# A nanobody against a DUF732 domain

A lone tyrosine stands among the aspartates and glutamates of a largely helical site on the target, a DUF732 domain-containing protein from Nocardiopsaceae. Beside it lies a nonpolar patch.

Target sequence: MRALTATLAALALTAATACGNSGPDLPEHEQAFLDALYEDAKQAGSGIHGLGDQDNLDLGYAVCEDLADGMAPTDVVASLQPAGEETPISKVASSLVGHADVYLCDTDE

Starting nanobody (VHH): QVQLVESGGGLVQAGGSLRLSCAASGRRNSPVRMGWFRQAPGKEREFVAVVNVILGITDYAHSVKGRFTISRDNAKNTVYLQMNSLKPEDTAVYYCAVLRLGFSRPEPRYWGQGTQVTVSS

Co-folded model of the target and the binder:
Amino acid sequence: MRALTATLAALALTAATACGNSGPDLPEHEQAFLDALYEDAKQAGSGIHGLGDQDNLDLGYAVCEDLADGMAPTDVVASLQPAGEETPISKVASSLVGHADVYLCDTDE
Amino acid sequence: QVQLVESGGGLVQAGGSLRLSCAASGRRNSPVRMGWFRQAPGKEREFVAVVNVILGITDYAHSVKGRFTISRDNAKNTVYLQMNSLKPEDTAVYYCAVLRLGFSRPEPRYWGQGTQVTVSS
């Protein structure tokens, strides 16, 4: 009887994020925004990464401007999900707004 | 802060055409929604056209549909307004604007300085 244990060497796993950077060097918070957005998009089946990194950053900063004007996050999400339309953006609108708020909106001044 | 520079205005006879341009600069990230507004003498500034420069989705004021076309360049930091079949009623200062992302109505955040369009009969 051999209880295999598993050996999980895999504990070390996480280095996997080491190669997310193939374009110009982005500030760390912008790369974190993109990484989080693209992970959620993968789970949601959205092709939002196909818009490209810069377009997705532009969307994220536009969200920040709306939040800074006092729009509620739920209203910004709704504006990205117009009725009857399904786009790569609409599938991940909540993630886009949430990750922009976390990673992009408070970074600067 | 973004800076918006309009160009292409001028004097034209009724039935003619003009093409306005608006370049956005002053920050690394490009605006997402850009549009045009106009103000005729003695009137309030009114919406003309808007484009989402990422998705290419456009909308127009009823008074200009079918005559005006908004578009963007490939770099998405310049928008154009092609104005055909111009009428004297189109005489106004035309302002480029960056709009808030929400879309129930066009809401500007930043304005250009404006370019004059004069349509003579």

All structures and changes in binding described here are a computer model's predictions rather than experimental observations. Residues are numbered sequentially along each chain, not by an antibody scheme.

At the start, the binder's Asn29 rests on that tyrosine, Tyr61. Binder residues Val32, Ile54, Leu55 and Leu101 cover the nonpolar patch, while arginines and the framework's Lys76 pair with the surrounding acids. Each design edits the reference, the best binder so far.

## 1. L101Y, R109H, Y110N

In CDR3, Leu101 packs against target Ala62 and Leu80, and its backbone hydrogen-bonds to target Asp66. Binder Arg109 pairs with target Glu65 and Asp69, while binder Tyr110 grazes that glutamate. Predicted binding is weaker with the edits. The new Tyr101 only brushes target Asp66 and Met71, and the other replacements make no steady contact. Lost packing and lost charge pairing may both contribute.

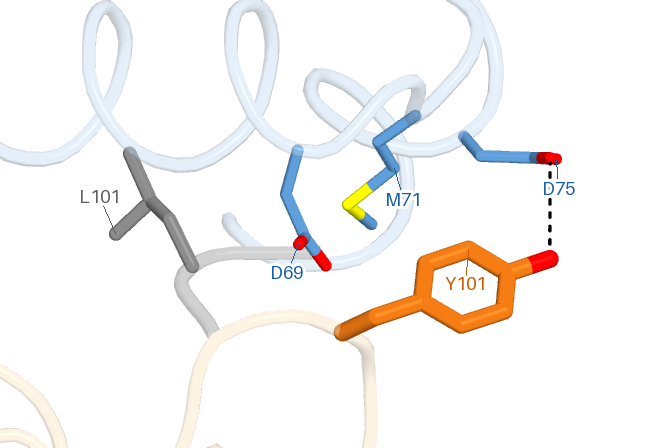
L101Y near target Asp69, Met71 and Asp75, with the old binder overlaid on the new pose (old side chain gray, new orange, target residues blue). Dashes in these pictures mark polar contacts in a single prediction; the text follows the consensus of the predictions, so the two can differ.

## 2. R28F, V32G, I54N

In CDR1, Arg28 forms a salt bridge with target Glu30, and Val32 lies against target Asp58, Leu59 and Ala62. CDR2's Ile54 covers target Leu51, Asp55 and Leu59. This design has much weaker predicted binding and cannot be placed reliably on the target. Stripping the nonpolar cover from target Leu59 is a plausible cause, though the charge is removed too.

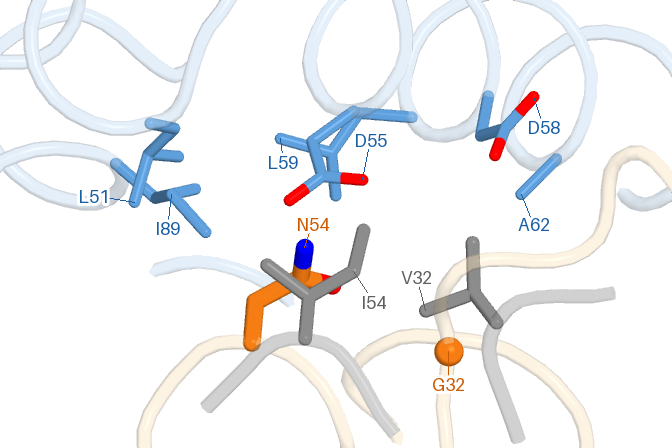
I54N and V32G, with target Leu51, Asp55, Asp58, Leu59 and Ala62.

## 3. L101P

Proline replaces binder Leu101, which touches target Ala62, Leu80 and Asp66. Predicted binding becomes far weaker, and no dependable pose emerges. Proline lacks leucine's reach, has no amide hydrogen and constrains the backbone, so it probably disrupts both the packing and the loop's hydrogen bonding.

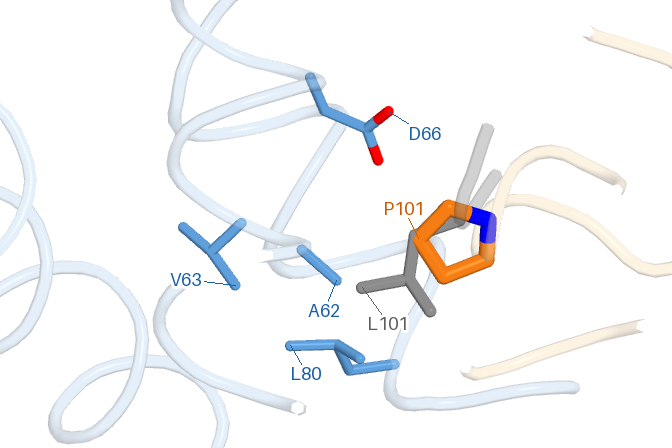
L101P, with target Ala62, Val63, Asp66 and Leu80.

## 4. L101R

The same leucine, seated on target Ala62 and Leu80, becomes arginine. The result is weaker predicted binding, so the starting design remains the reference. Binder Arg101 keeps target Ala62 but trades Leu80 and Asp66 for Glu65. The pose shifts, breaking the salt bridges of binder Arg27 and Arg28. Even on this acidic surface, the spot seems to suit a nonpolar side chain.

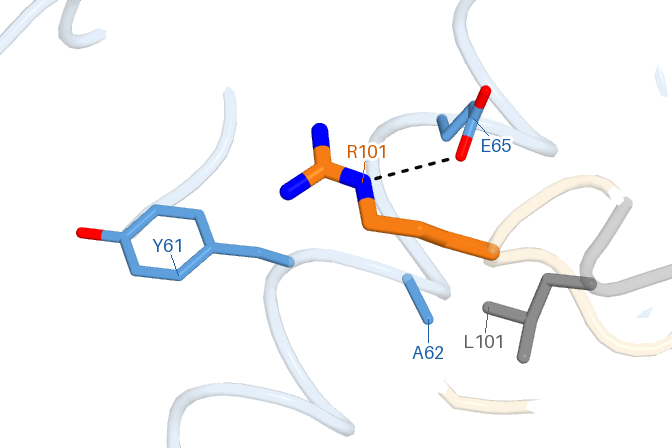
L101R by target Tyr61, Ala62 and Glu65, with the old binder overlaid on the new pose.

## 5. N29Y

CDR1's Asn29 hydrogen-bonds to target Asp58 and leans on target Tyr61. With tyrosine here, predicted binding is stronger, and this design becomes the reference. The ring packs against both target residues. Its broader surface likely outweighs the loss of asparagine's hydrogen bond and of another from binder Arg109 to the backbone of target Glu65.

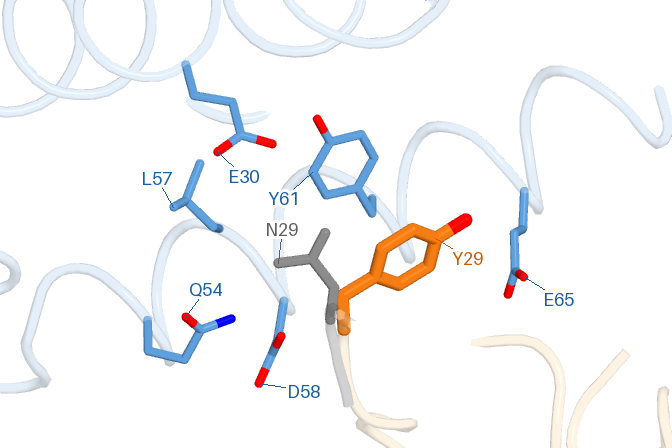
N29Y among target residues including Asp58 and Tyr61.

## 6. S30N, R100K

CDR1's Ser30 makes a backbone hydrogen bond to target Asp58, and CDR3's Arg100 both packs and pairs with target Asp69. The edits give stronger predicted binding, and both enter the reference. The hydrogen bond and salt bridge persist. Binder Leu101 now also reaches target Val63, while binder Leu55 leaves target Thr87. A subtle reseating may explain the gain, but neither edit is tested alone.

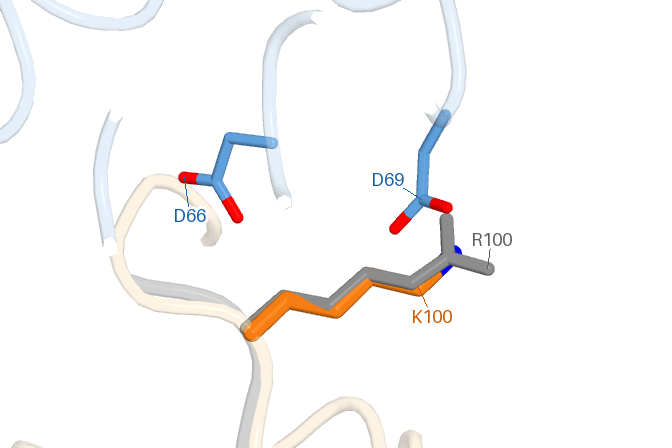
R100K, with target Asp66 and Asp69.

## 7. R28Y, V32P

Binder Arg28 pairs with target Glu30, and binder Val32 contacts target Asp58, Leu59 and Ala62. Predicted binding is weaker than the reference's. The new Tyr28 packs and hydrogen-bonds along the target helix from Asp58 to Glu65, and the proline keeps target Leu59 and Ala62. However, binder Tyr29 loses its packing, and the salt bridges at binder positions 27 and 28 disappear. The new contacts appear to displace more useful ones.

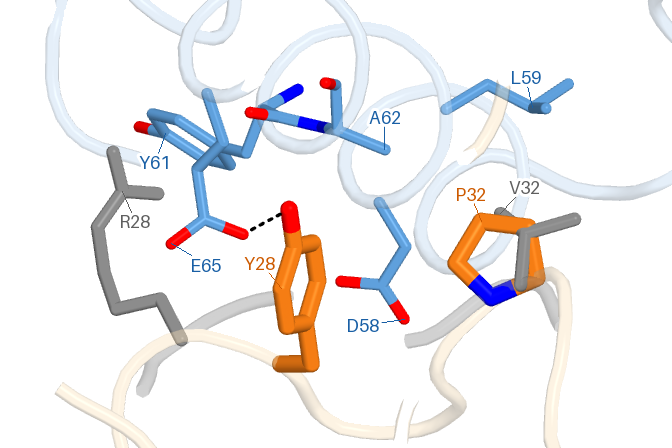
R28Y and V32P by target Asp58, Leu59, Tyr61, Ala62 and Glu65, with the old binder overlaid on the new pose.

## 8. I54R, Y110L

Binder Ile54 sits on target Leu51, Asp55 and Leu59, and in this reference binder Tyr110 hydrogen-bonds to target Glu65. Binding is predicted to be far weaker, with no trustworthy pose. Forcing a long, charged side chain against the target's leucines is a likely problem, although the tyrosine's replacement may contribute.

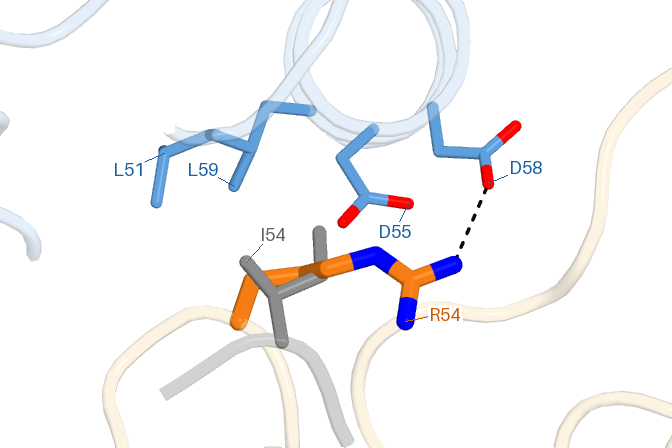
I54R, with target Leu51, Asp55, Asp58 and Leu59.

## 9. K100E, L101K

In CDR3, Lys100 pairs with target Asp69, and Leu101 nestles against target Ala62, Val63 and Leu80. Much weaker predicted binding follows, and the complex cannot be modelled with confidence. The glutamate probably repels the target's acids, while the lysine brings charge onto the nonpolar patch. These effects cannot be separated here.

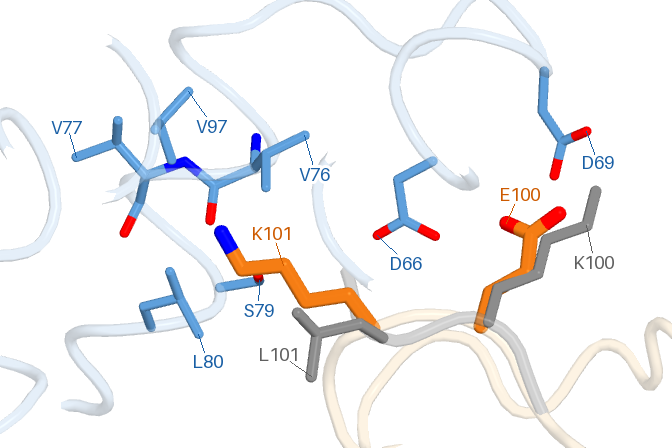
L101K and K100E overlaid on the earlier design's pose, near target Asp66, Asp69 and Leu80.

## 10. M34L

Met34, at the end of CDR1, has no lasting contact with the target. Predicted binding is essentially unchanged, and the edit is not kept. Leucine makes no contact either, which fits a position outside the interface. A backbone hydrogen bond appears between binder Gly102 and target Ser79, without evident benefit.

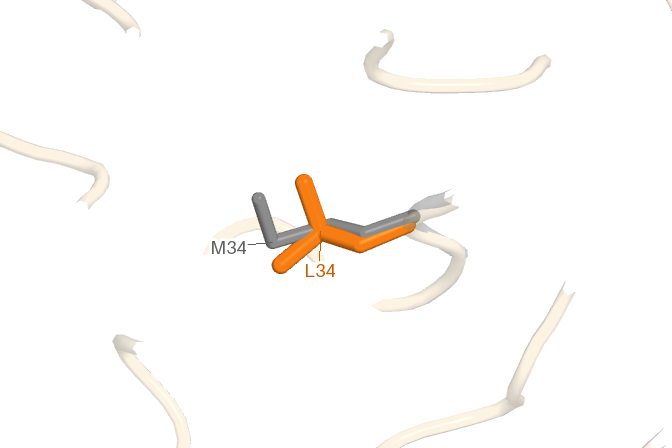
M34L, with no target residue close enough to draw.

## 11. Y110D

Aspartate replaces binder Tyr110, a hydrogen-bond partner of target Glu65. Predicted binding stays about level, and the reference stands. That bond goes, as does binder Leu101's contact with target Val63, while binder Gly102 gains a bond to target Ser79. The tyrosine seems dispensable, which points toward I54R in design 8 without proving it responsible.

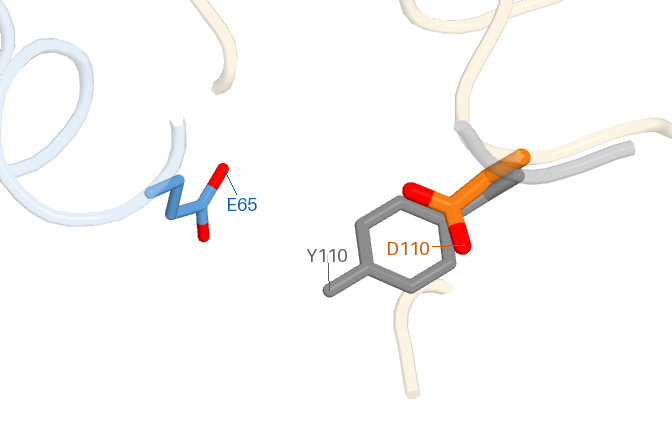
Y110D, with target Glu65.

## 12. V53T, I57S, F103T

In CDR2, Val53 makes no steady contact and Ile57 skims target Glu85. CDR3's Phe103 rests on target Met71. There is little change in predicted binding, and none of the edits is adopted here. Threonine at 103 still packs against the methionine, and the new CDR2 residues stay clear of the target. These positions apparently tolerate more polar side chains.

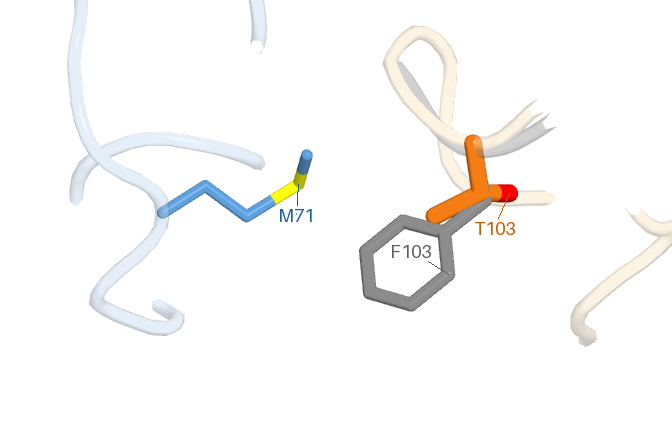
F103T, with target Met71.

## 13. L55M

CDR2's Leu55 contacts target Ile89. Methionine gives comparable predicted binding, so leucine stays. The longer side chain reaches target Thr87 as well as Ile89, and binder Tyr29 picks up target Glu109. Either nonpolar residue seems adequate, and extra contacts need not mean improvement.

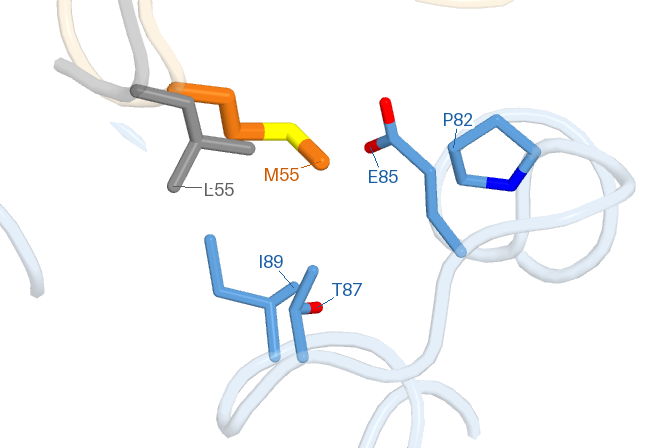
L55M, with target Pro82, Glu85, Thr87 and Ile89.

## 14. Y29F, N30S

Binder Tyr29 lies against target Asp58 and Tyr61, and binder Asn30 makes a backbone hydrogen bond to that aspartate. Removing the hydroxyl and restoring serine makes predicted binding weaker. Both positions keep their partners, so the contacts do not explain the result. The hydroxyl, the asparagine or both may matter.

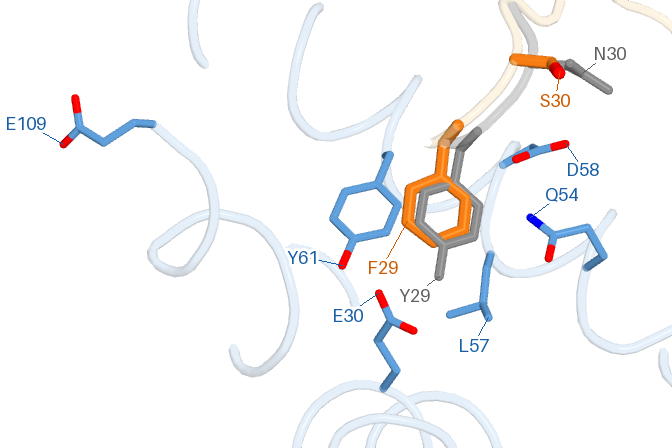
Y29F and N30S among target residues including Asp58 and Tyr61.

## 15. G102S

CDR3's Gly102 hydrogen-bonds through its backbone to target Asp66. Predicted binding is much the same with serine, which is not carried forward. It loses that bond and only grazes target Ser79, and binder Leu101 slips off target Leu80. New contacts from binder Leu55 to target Thr87 and from binder Arg109 to the backbone of target Glu65 may compensate.

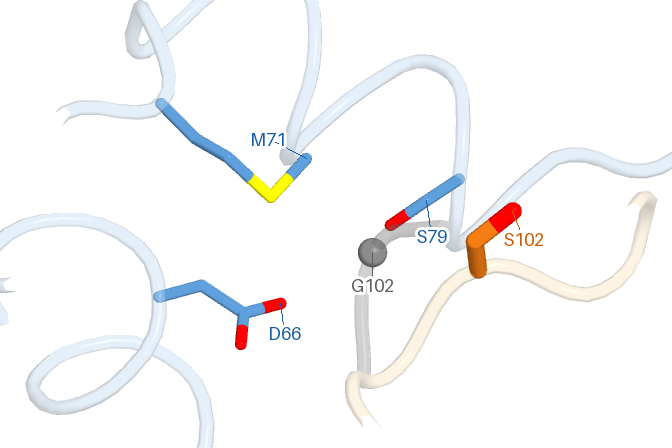
G102S, with target Asp66, Met71 and Ser79.

## 16. N52M, F103T, R105V

Neither CDR2's Asn52 nor CDR3's Arg105 steadily touches the target, while binder Phe103 lies on target Met71. Together the edits yield stronger predicted binding, and all join the reference. Binder Met52 lightly touches target Leu59 and Ile89, the threonine keeps target Met71, and the valine makes no steady contact. Binder Leu55 regains target Thr87.

Added nonpolar surface beside the patch may help, but these small contact changes single out no edit. F103T also appears in design 12, with different companions and no gain.

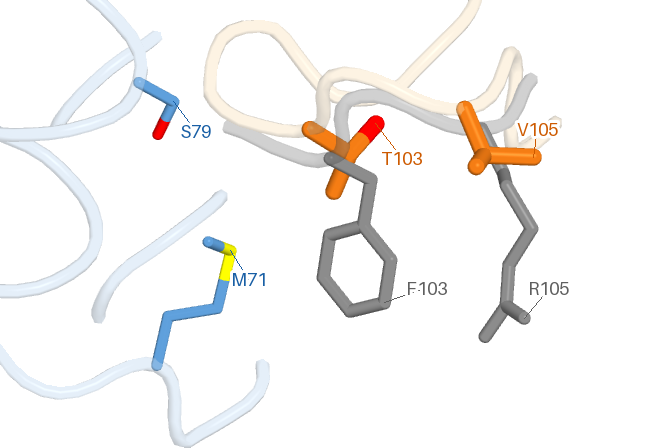
F103T and R105V, with target Met71 and Ser79.

## 17. R27H

CDR1's Arg27 forms a salt bridge with target Glu65. Histidine leaves predicted binding weaker, so arginine stays. A hydrogen bond to the same glutamate replaces the bridge. Histidine is shorter and mostly uncharged, which suggests that charge and reach count here.

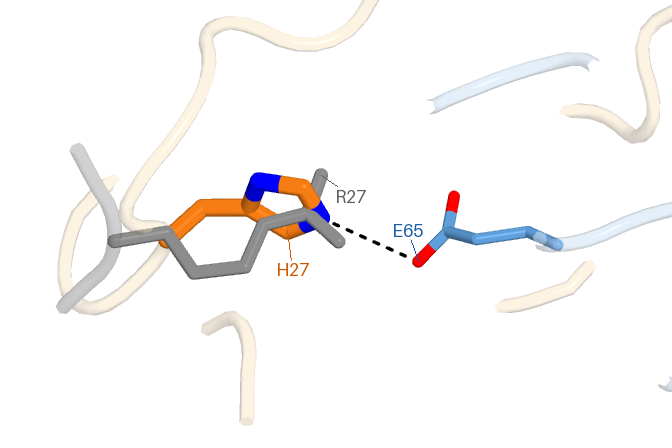
R27H, with target Glu65.

## 18. R28K, K100G

Binder Arg28 and Lys100 pair with target Glu30 and Asp69, respectively. Predicted binding hardly moves, and the reference is retained. Both bridges vanish: the new lysine just brushes target Glu30, Gln54 and Glu109, and the glycine skims target Asp66. Binder Leu101 also loses target Leu80. These bridges may add little, perhaps because water competes for exposed charges.

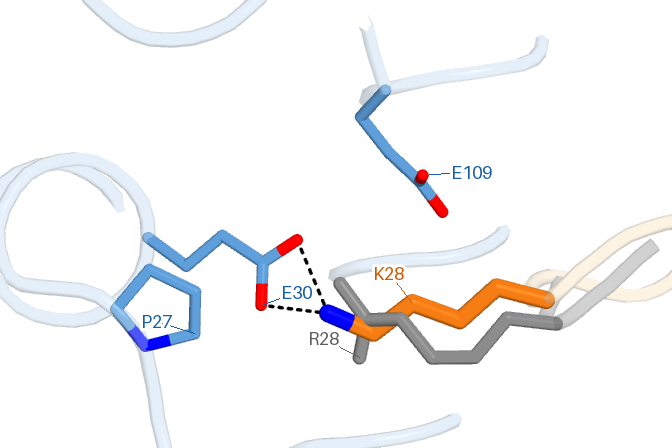
R28K, with target Pro27, Glu30 and Glu109.

## The resulting nanobody

Design 16 is the best overall, carrying N29Y, S30N, N52M, R100K, F103T and R105V. Its predicted binding is far stronger than the starting design's, and its interface is modelled with confidence.

Final sequence: QVQLVESGGGLVQAGGSLRLSCAASGRRYNPVRMGWFRQAPGKEREFVAVVMVILGITDYAHSVKGRFTISRDNAKNTVYLQMNSLKPEDTAVYYCAVLKLGTSVPEPRYWGQGTQVTVSS

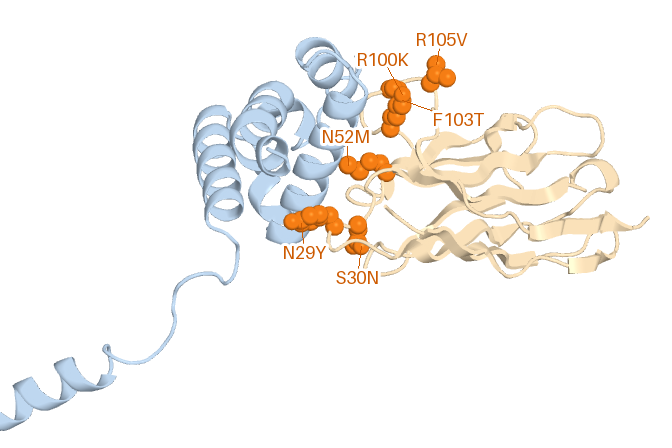
The whole final complex, with the target pale blue, the binder pale orange and side chains that differ from the start as orange spheres.

## What this target wants

The predictions favor a nonpolar core: binder Leu101 on target Ala62, Val63 and Leu80, with binder Val32 and Ile54 around target Leu59. The evidence is firmest at 101, since the other two change only alongside further edits. At binder position 55, leucine or methionine serves against target Ile89.

Beside the core, the predictions favor tyrosine at binder position 29 against target Tyr61, and possibly asparagine at 30. Positive charge suits the acidic rim, most clearly binder Arg27 facing target Glu65. Binder Arg109 pairs with target Glu65, Asp66 and Asp69, and binder Lys76 with target Asp55, though neither is tested alone. The bridges from binder positions 28 and 100 look more expendable. Binder Met52, Thr103 and Val105 are favored as a set.

The predictions argue against proline or charge at binder position 101, and probably against tyrosine there, polar residues at 54, glycine or proline at 32, and a ring at 28 that competes with Tyr29 for the target's helix.